The target was an electron transfer flavoprotein alpha subunit C-terminal domain-containing protein from Streptomyces.

Target sequence: MWTDSHLRSGAETRIMRCGLEGIDDYESLDRAEIVIAVGRGVAPTDYGELEELRALLRAEIAATRAVTDASWLPHSRQVGVTARSISPRLYVATGVSGSPLHMVGVGRADSILAVNTEREAQMFRHSDVGIVGDWRAVFPLLCMEVRRHLGLPMPVSEPS

Starting minibinder sequence: MTILLILNTGGEEVSFDAEDDDEKYEEIMKKFFGDDYEEVKKKTGSENPFALFISVFLYINFKK

A model of the two together, with the target as the first chain:
Amino acid sequence: MWTDSHLRSGAETRIMRCGLEGIDDYESLDRAEIVIAVGRGVAPTDYGELEELRALLRAEIAATRAVTDASWLPHSRQVGVTARSISPRLYVATGVSGSPLHMVGVGRADSILAVNTEREAQMFRHSDVGIVGDWRAVFPLLCMEVRRHLGLPMPVSEPS
Amino acid sequence: MTILLILNTGGEEVSFDAEDDDEKYEEIMKKFFGDDYEEVKKKTGSENPFALFISVFLYINFKK
Repeated sequence: MWTDSHLRSGAETRIMRCGLEGIDDYESLDRAEIVIAVGRGVAPTDYGELEELRALLRAEIAATRAVTDASWLPHSRQVGVTARSISPRLYVATGVSGSPLHMVGVGRADSILAVNTEREAQMFRHSDVGIVGDWRAVFPLLCMEVRRHLGLPMPVSEPS
Repeated sequence: MTILLILNTGGEEVSFDAEDDDEKYEEIMKKFFGDDYEEVKKKTGSENPFALFISVFLYINFKK
């Protein structure tokens, strides 16, 4: 039933996606050099923990269908065969299973990094680089190295 | 923390523990990252294999 999902913020056009390409806010996603994709492996209560890496990389957030069907993120962020295709320089798959239908939307990425707790996740088979681990443990380490690369101060132990 | 690293080259998957086998780590990093690996390794001093791995990966993705 379509009607059960279009009540929240009065954006019926943001929810209805067939043939309405020009009204979604995914132009920023289409032009993004760096994308952090969020799958079902990332609980929405933890989304705030994505923000440091997102800001450091100036990344756009993308979502799998499982995430957007659950209304955890807007459908305008969905990537896959029935949604948006993207071609970023770097695609960071976070808690993403890597279903073929999702990966069709990412096949033009220059480099794919996957972070997933499941050693056997299909996402690793589609990734140039994979890290088997909890993304909440991995992302702070990524942030440290990104800050070092950019010449930024380290966030840990800052006196306040 | 034990972190398993995975590299995928032409449909062949290579997995390795960055902290377990120095010779295998070195071989894989040179194969996948070439001269960029050597440059970053020299610059950072390579004390933490995971940190070095991430630094090289980021260097390649950000140098353009």

All structures and effects on binding described here were computational predictions, not measurements.

## Variant 1: F53->W and I54->E

With F53->W and I54->E in binder helix 3, the variant was far inferior to the starting design by the score. In the parent, F53 rested against target V129, and I54 against target L142 and E145. The variant could not be placed reliably on the target. A carboxylate beside a leucine and another glutamate was plausibly unfavorable, although the bulkier tryptophan may also have contributed.

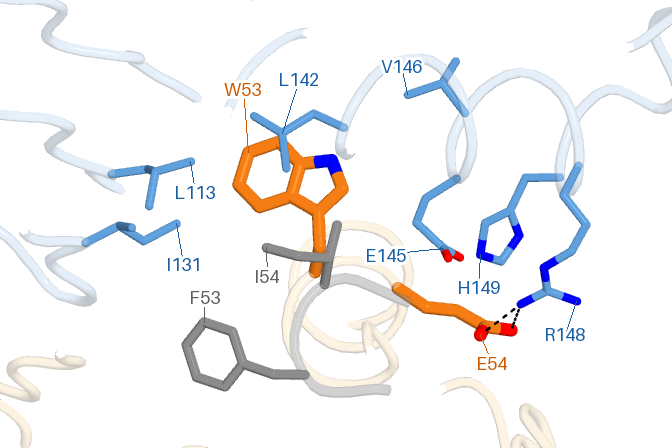
Binder mutations I54->E and F53->W, with old side chains in gray, new ones in orange and target residues, including L113, I131, L142 and E145, in blue. Here and below, any dashes link polar atoms that lie close in one sampled model; a bond that most other predictions lack is treated as absent in the text.

## Variant 2: L5->E and A51->T

Combining L5->E in strand 1 with A51->T in helix 3 was predicted to be strongly deleterious. Binder L5 had only grazed target G130 and I131, while A51 lay against target E145. No dependable binding geometry emerged. Either a charge near the nonpolar isoleucine or a branched side chain in the space of an alanine could have been responsible.

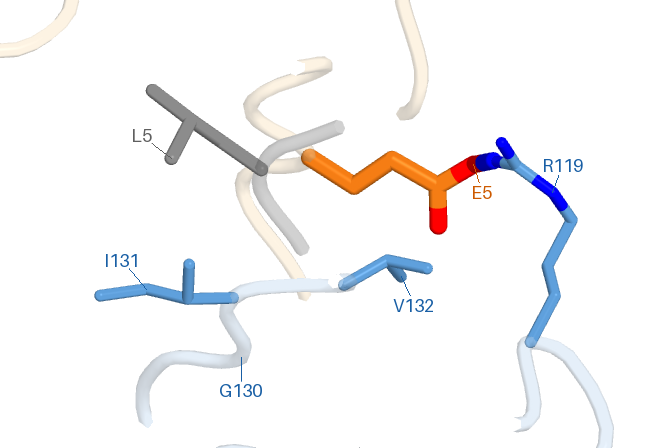
Binder L5->E beside target R119, G130, I131 and V132.

## Variant 3: E47->K

The loop mutation E47->K was predicted to be neutral, and the parent was retained. Neither residue made persistent contact with the target, which probably explained why reversing the charge mattered so little.

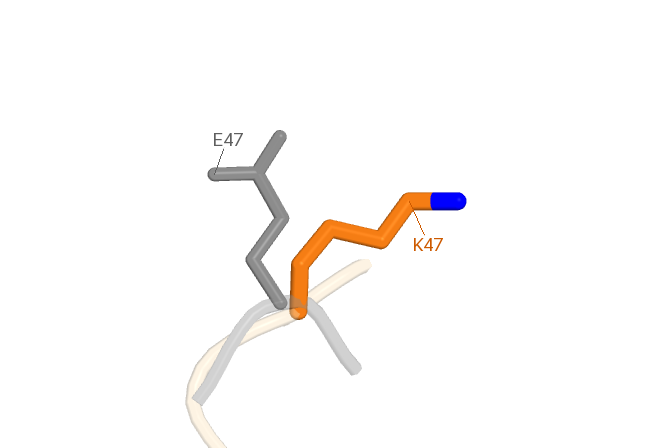
Binder E47->K, with no target residue close enough to be drawn.

## Variant 4: V14->I and K63->F

V14->I in strand 2 and K63->F at the end of helix 3 strengthened the modelled interaction, and this variant became the parent. Binder position 14 stayed off the interface. K63 had lacked a stable partner, whereas F63 packed against V146, H149 and L150 on a target helix. The backbone of binder S55 also gained a hydrogen bond to target H149, while binder L4 lost contact with target R119. Covering a largely nonpolar patch with an aromatic ring was the likelier source of the gain, but the mutations were not tested separately.

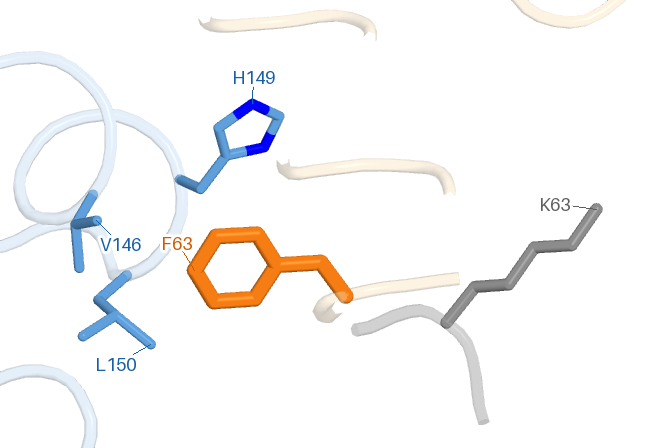
Binder K63->F with target V146, H149 and L150.

## Variant 5: F53->W and F63->R

The variant carrying F53->W and F63->R was expected to be a much weaker binder than the parent. Its position on the target was uncertain, so nothing could be assigned in place of the contacts of F53 with target V129 and of F63 with target V146, H149 and L150. Arginine presumably suited that patch poorly. Tryptophan at binder position 53 had now accompanied a large loss twice, suggesting crowding, though it was never the only mutation.

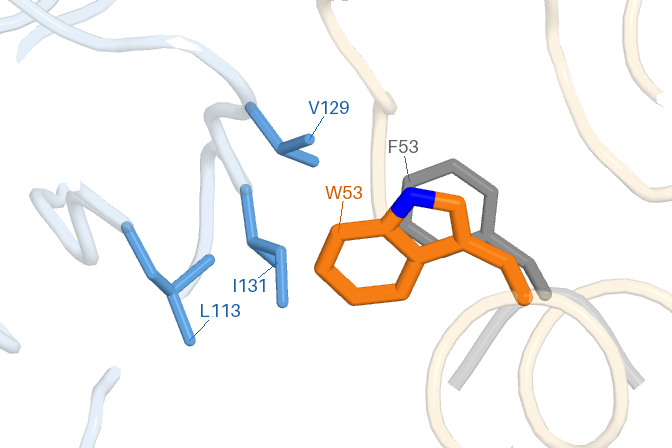
Binder F53->W near target L113, V129 and I131.

## Variant 6: I6->A and F63->N

I6->A in strand 1, together with F63->N, was predicted to be deleterious. Binder I6 had packed against target R119, F124, G130 and V132 and shared a backbone hydrogen bond with G130. A6 instead paired with target D128, displacing binder N8, and binder T2 replaced L4 opposite target V132. Binder M1 came to lie on target I131 and V138. The strand thus appeared to have slipped by two residues, perhaps because alanine was too small to anchor it. N63, meanwhile, only brushed target R89 and H149.

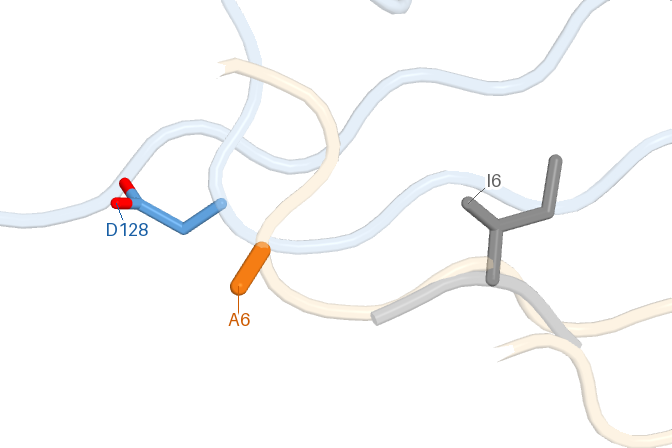
Binder I6->A near target D128, with the old binder superimposed on the new pose.

## Variant 7: L4->E and F63->K

The modelled interaction weakened with L4->E in strand 1 and the reversion F63->K. Binder E4 kept the leucine's packing and backbone hydrogen bond with target V132 and added a salt bridge to target R119. K63, however, had no lasting contact, and the bond between the binder S55 backbone and target H149 disappeared. Any benefit from the ion pair apparently failed to offset removal of the ring.

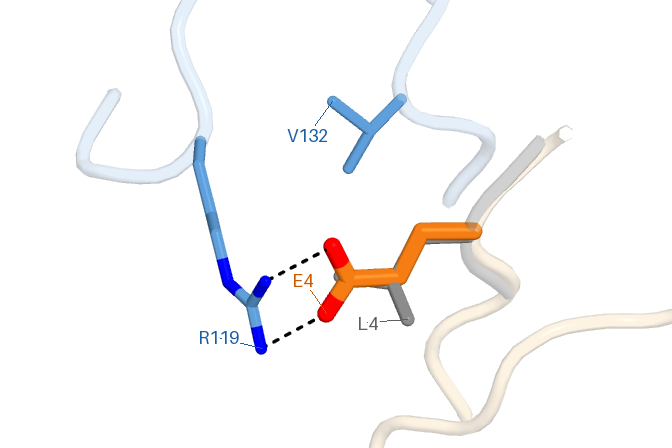
Binder L4->E with target R119 and V132.

## Variant 8: I6->P and L58->T

By the score, I6->P with L58->T in helix 3 was far inferior to the parent. Binder I6 had been hydrogen-bonded to target G130, and L58 had covered target E145, V146 and H149. The variant yielded no trustworthy complex. Proline lacks the amide hydrogen used in strand pairing, and threonine is smaller and more polar than leucine, so both the strand and helix contacts may have suffered.

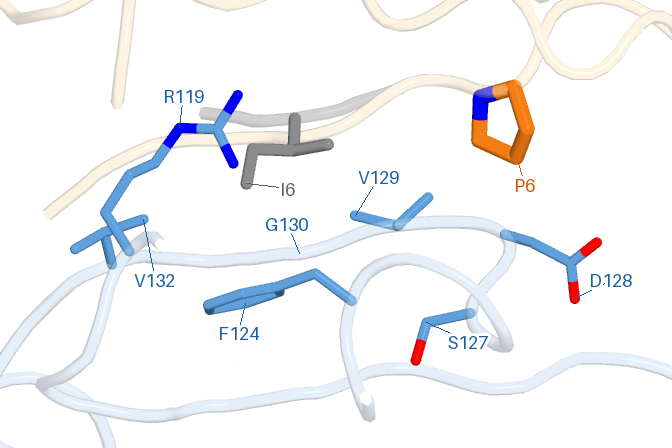
Binder I6->P, superimposed on the earlier design's pose, near target residues including F124, G130 and V132.

## Variant 9: F57->M and F63->E

A strongly deleterious effect was predicted for F57->M and F63->E, both in helix 3. In the parent, F57 sat on L90, L113 and V129, a hydrophobic surface formed by target strands. The variant's binding mode was unresolved. Flexible methionine may have filled this site less well than a rigid ring, while glutamate was probably a poor partner for target V146 and L150.

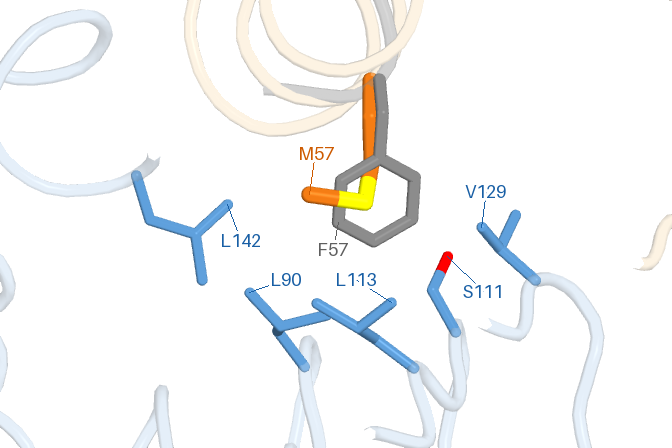
Binder F57->M among target L90, S111, L113, V129 and L142.

## Variant 10: F53->L

F53->L alone gave a variant expected to bind more weakly. The phenylalanine had packed against target V129, which leucine scarcely reached. Binder I6 and E13 also lost, respectively, their packing and salt bridge with target R119, despite new contacts from binder L4, L7 and S55. Together with the tryptophan variants, this suggested that position 53 preferred a side chain about the size of phenylalanine.

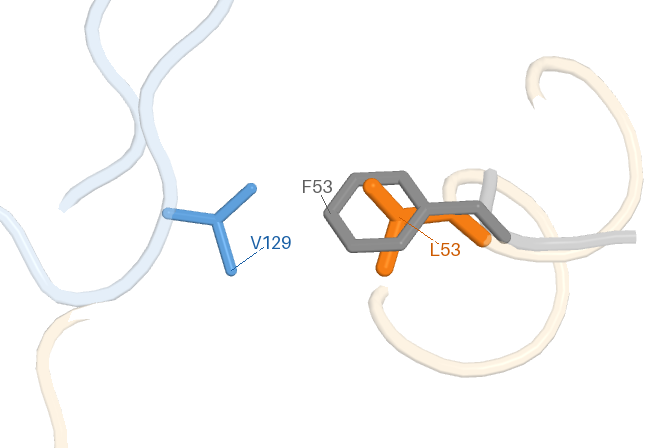
Binder F53->L beside target V129.

## Variant 11: L7->V

L7->V in strand 1 left the modelled interaction essentially unchanged and was not carried forward. Binder L7 had made only glancing contact with target D128 and V129, and valine kept that with D128. Although binder I6 lost its packing on target R119, the side chain at position 7 seemed to contribute little.

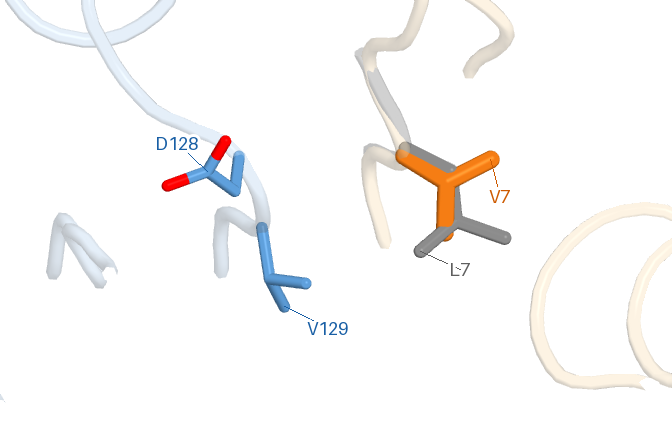
Binder L7->V near target D128 and V129.

## Variant 12: F62->L

F62->L, near the end of helix 3, was predicted to be beneficial and was adopted into the parent. Binder F62 had contacted target I34 and L57, with a backbone hydrogen bond to target R89. L62 kept I34, lost the other interactions and reached target L90. The smaller aliphatic side chain may have fitted better between I34 and L90, although the contacts alone did not account for the gain.

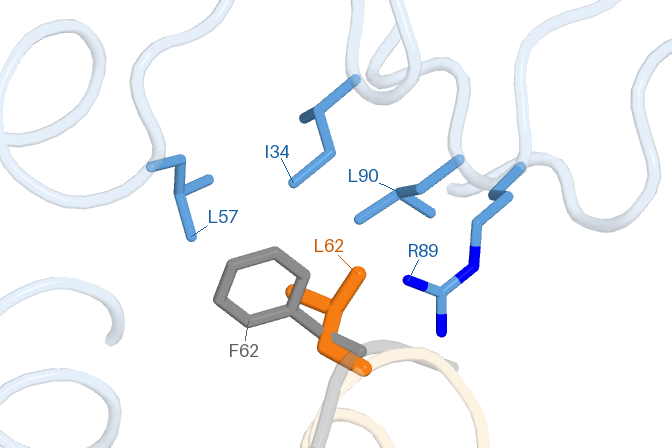
Binder F62->L with target I34, L57, R89 and L90.

## Variant 13: S15->Y and L58->I

S15->Y in strand 2 and L58->I together were inferior to the parent by the score. Binder S15 had lightly touched target R119, whereas tyrosine found no consistent partner. I58 retained target V146 and H149 but lost the leucine's packing on E145. Binder S55 gained a hydrogen bond to that glutamate, and binder N8 lost one to the target F124 backbone. Branching close to the backbone, shared by isoleucine and the earlier threonine, may have suited position 58 poorly, but neither was tested alone.

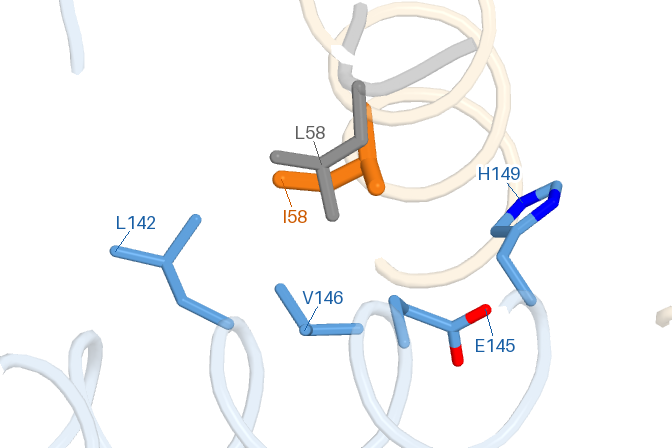
Binder L58->I with target L142, E145, V146 and H149.

## Variant 14: D20->E

The predicted effect of D20->E was neutral, so the parent stood. This binder loop position had no regular target contact before or after a mutation that preserved its charge.

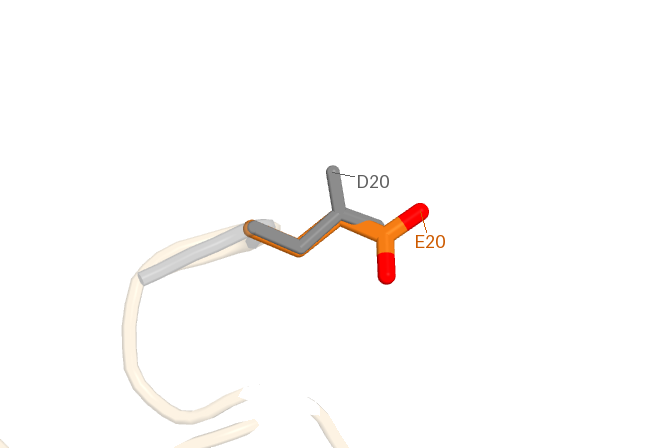
Binder D20->E, with no target residue near enough to be shown.

## Variant 15: F57->V and F63->M

With F57->V and F63->M, the modelled interaction became much weaker. Parent F57 had contacted target L90, L113 and V129, and F63 had contacted target H149 and L150. No credible placement was obtained for the variant. Both replacements were hydrophobic, which suggested that size and shape also mattered at one or both sites. Valine in particular was probably too short to span the surface under F57.

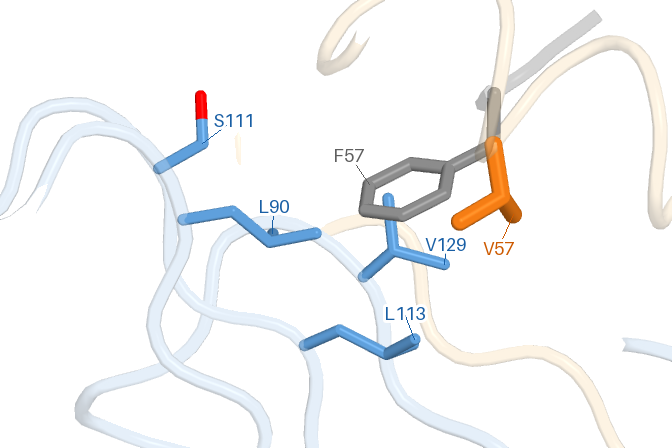
Binder F57->V near target L90, S111, L113 and V129.

## Variant 16: S55->N

The helix 3 mutation S55->N was expected to produce a weaker binder. Serine had packed against target E145 and hydrogen-bonded to target H149 through both its backbone and side chain. Asparagine bonded to E145 instead, and neighboring binder L58 also lost contact with H149. The longer side chain seemingly disturbed a close fit around the histidine.

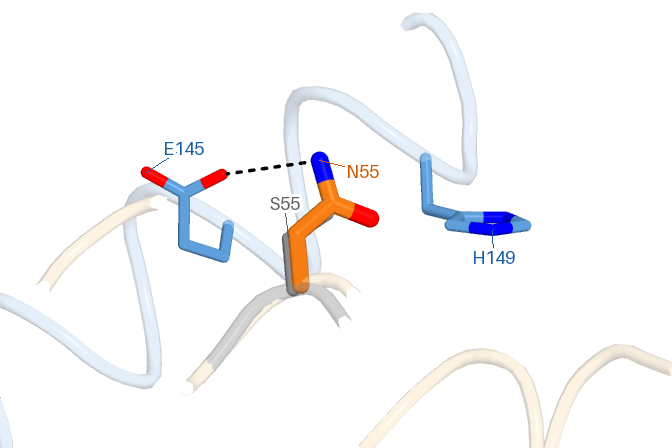
Binder S55->N with target E145 and H149.

## Variant 17: L62->W and F63->V

The adjacent mutations L62->W and F63->V were predicted to be deleterious. Binder W62 kept target I34, gave up L90 and spread over target L57, V146, H149 and L150, while V63 retained only H149. Binder S55 switched its side-chain hydrogen bond from target H149 to E145, and binder N61 lost its backbone bond to target R89 while gaining contact with S111. Tryptophan thus occupied part of the former F63 site, but its broader contact apparently did not replace the fit of the leucine and phenylalanine pair.

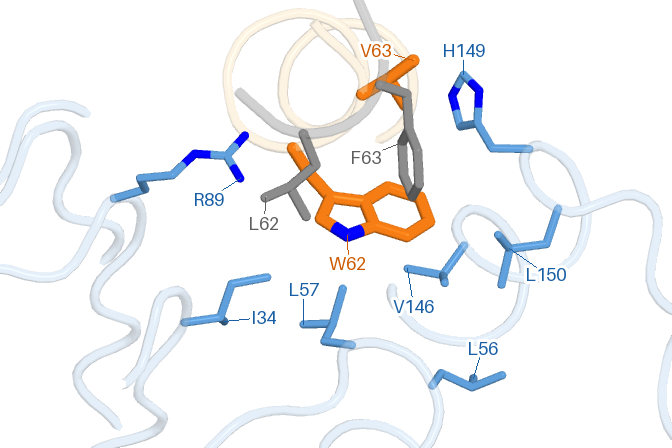
Binder L62->W and F63->V among target residues including I34, L57, V146, H149 and L150.

## Variant 18: I3->L and S46->I

The loop mutations I3->L and S46->I made a variant superior to the parent by the score, and both were kept. Binder I3 had only skimmed target I131, V132 and V138, whereas L3 packed against I131 and V138. Binder position 46, previously without a stable contact, now lay against target R148, presumably along its aliphatic portion. Binder L58 lost contact with target H149. Added nonpolar packing at either or both sites probably explained the gain.

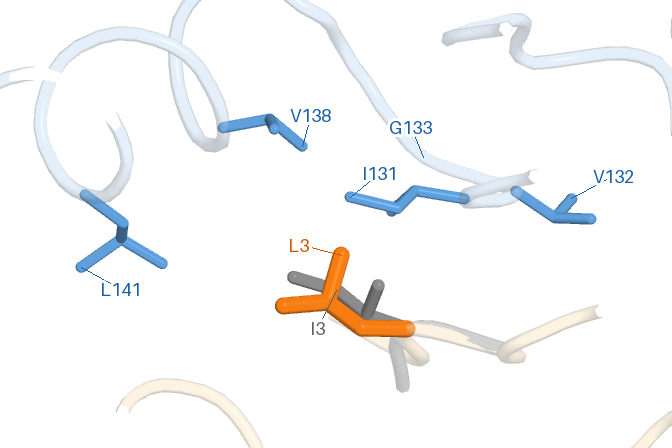
Binder I3->L with target I131, V132, G133, V138 and L141.

## Resulting design

Variant 18 was the best design overall, carrying I3->L, V14->I, S46->I, F62->L and K63->F. It was far superior to the starting design by the score, and its interface was predicted with confidence.

Final sequence: MTLLLILNTGGEEISFDAEDDDEKYEEIMKKFFGDDYEEVKKKTGIENPFALFISVFLYINLFK

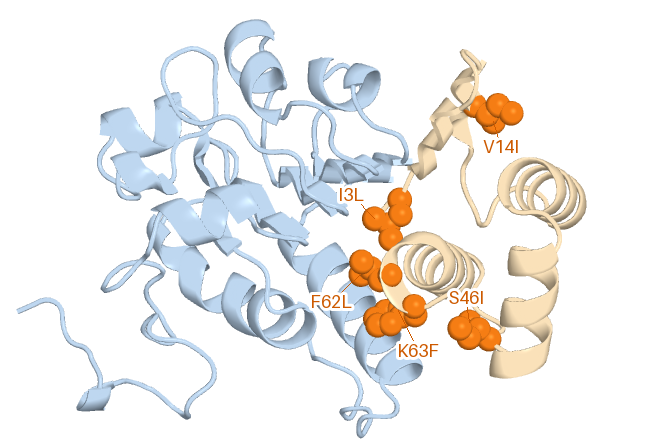
The whole final complex, with the target in pale blue, the binder in pale orange and side chains that differ from the start as orange spheres.

## What the predictions favored

The predictions favored a binder that paired a strand with the target and covered the adjoining hydrophobic surface with a helix. Binder L4, I6 and N8 made backbone hydrogen bonds with target V132, G130 and D128, respectively, and the branched nonpolar side chain of I6 appeared to hold that register. Binder L3 and L5 packed on target I131, while binder E13 and S15 supplied polar partners for target R119.

On helix 3, the preferred binder residues were phenylalanine at 53 against target V129, at 57 against target L90, L113 and V129, and at 63 against target H149 and L150. Binder F50, I54 and L58 covered the target helix from L141 to V146. A small serine at 55 suited target H149, leucine at 62 suited target I34 and L90, and isoleucine at 46 added packing on target R148.

Shrinking F53, enlarging S55 and returning to phenylalanine at 62 were each disfavored in single-mutation comparisons. Evidence from paired mutations, and therefore less certain, argued against charge at binder positions 5, 54 and 63, proline or alanine at 6, tryptophan at 53 or 62, and replacement of F57, L58 or F63. The mutations tried at binder positions 7, 20 and 47 made little predicted difference.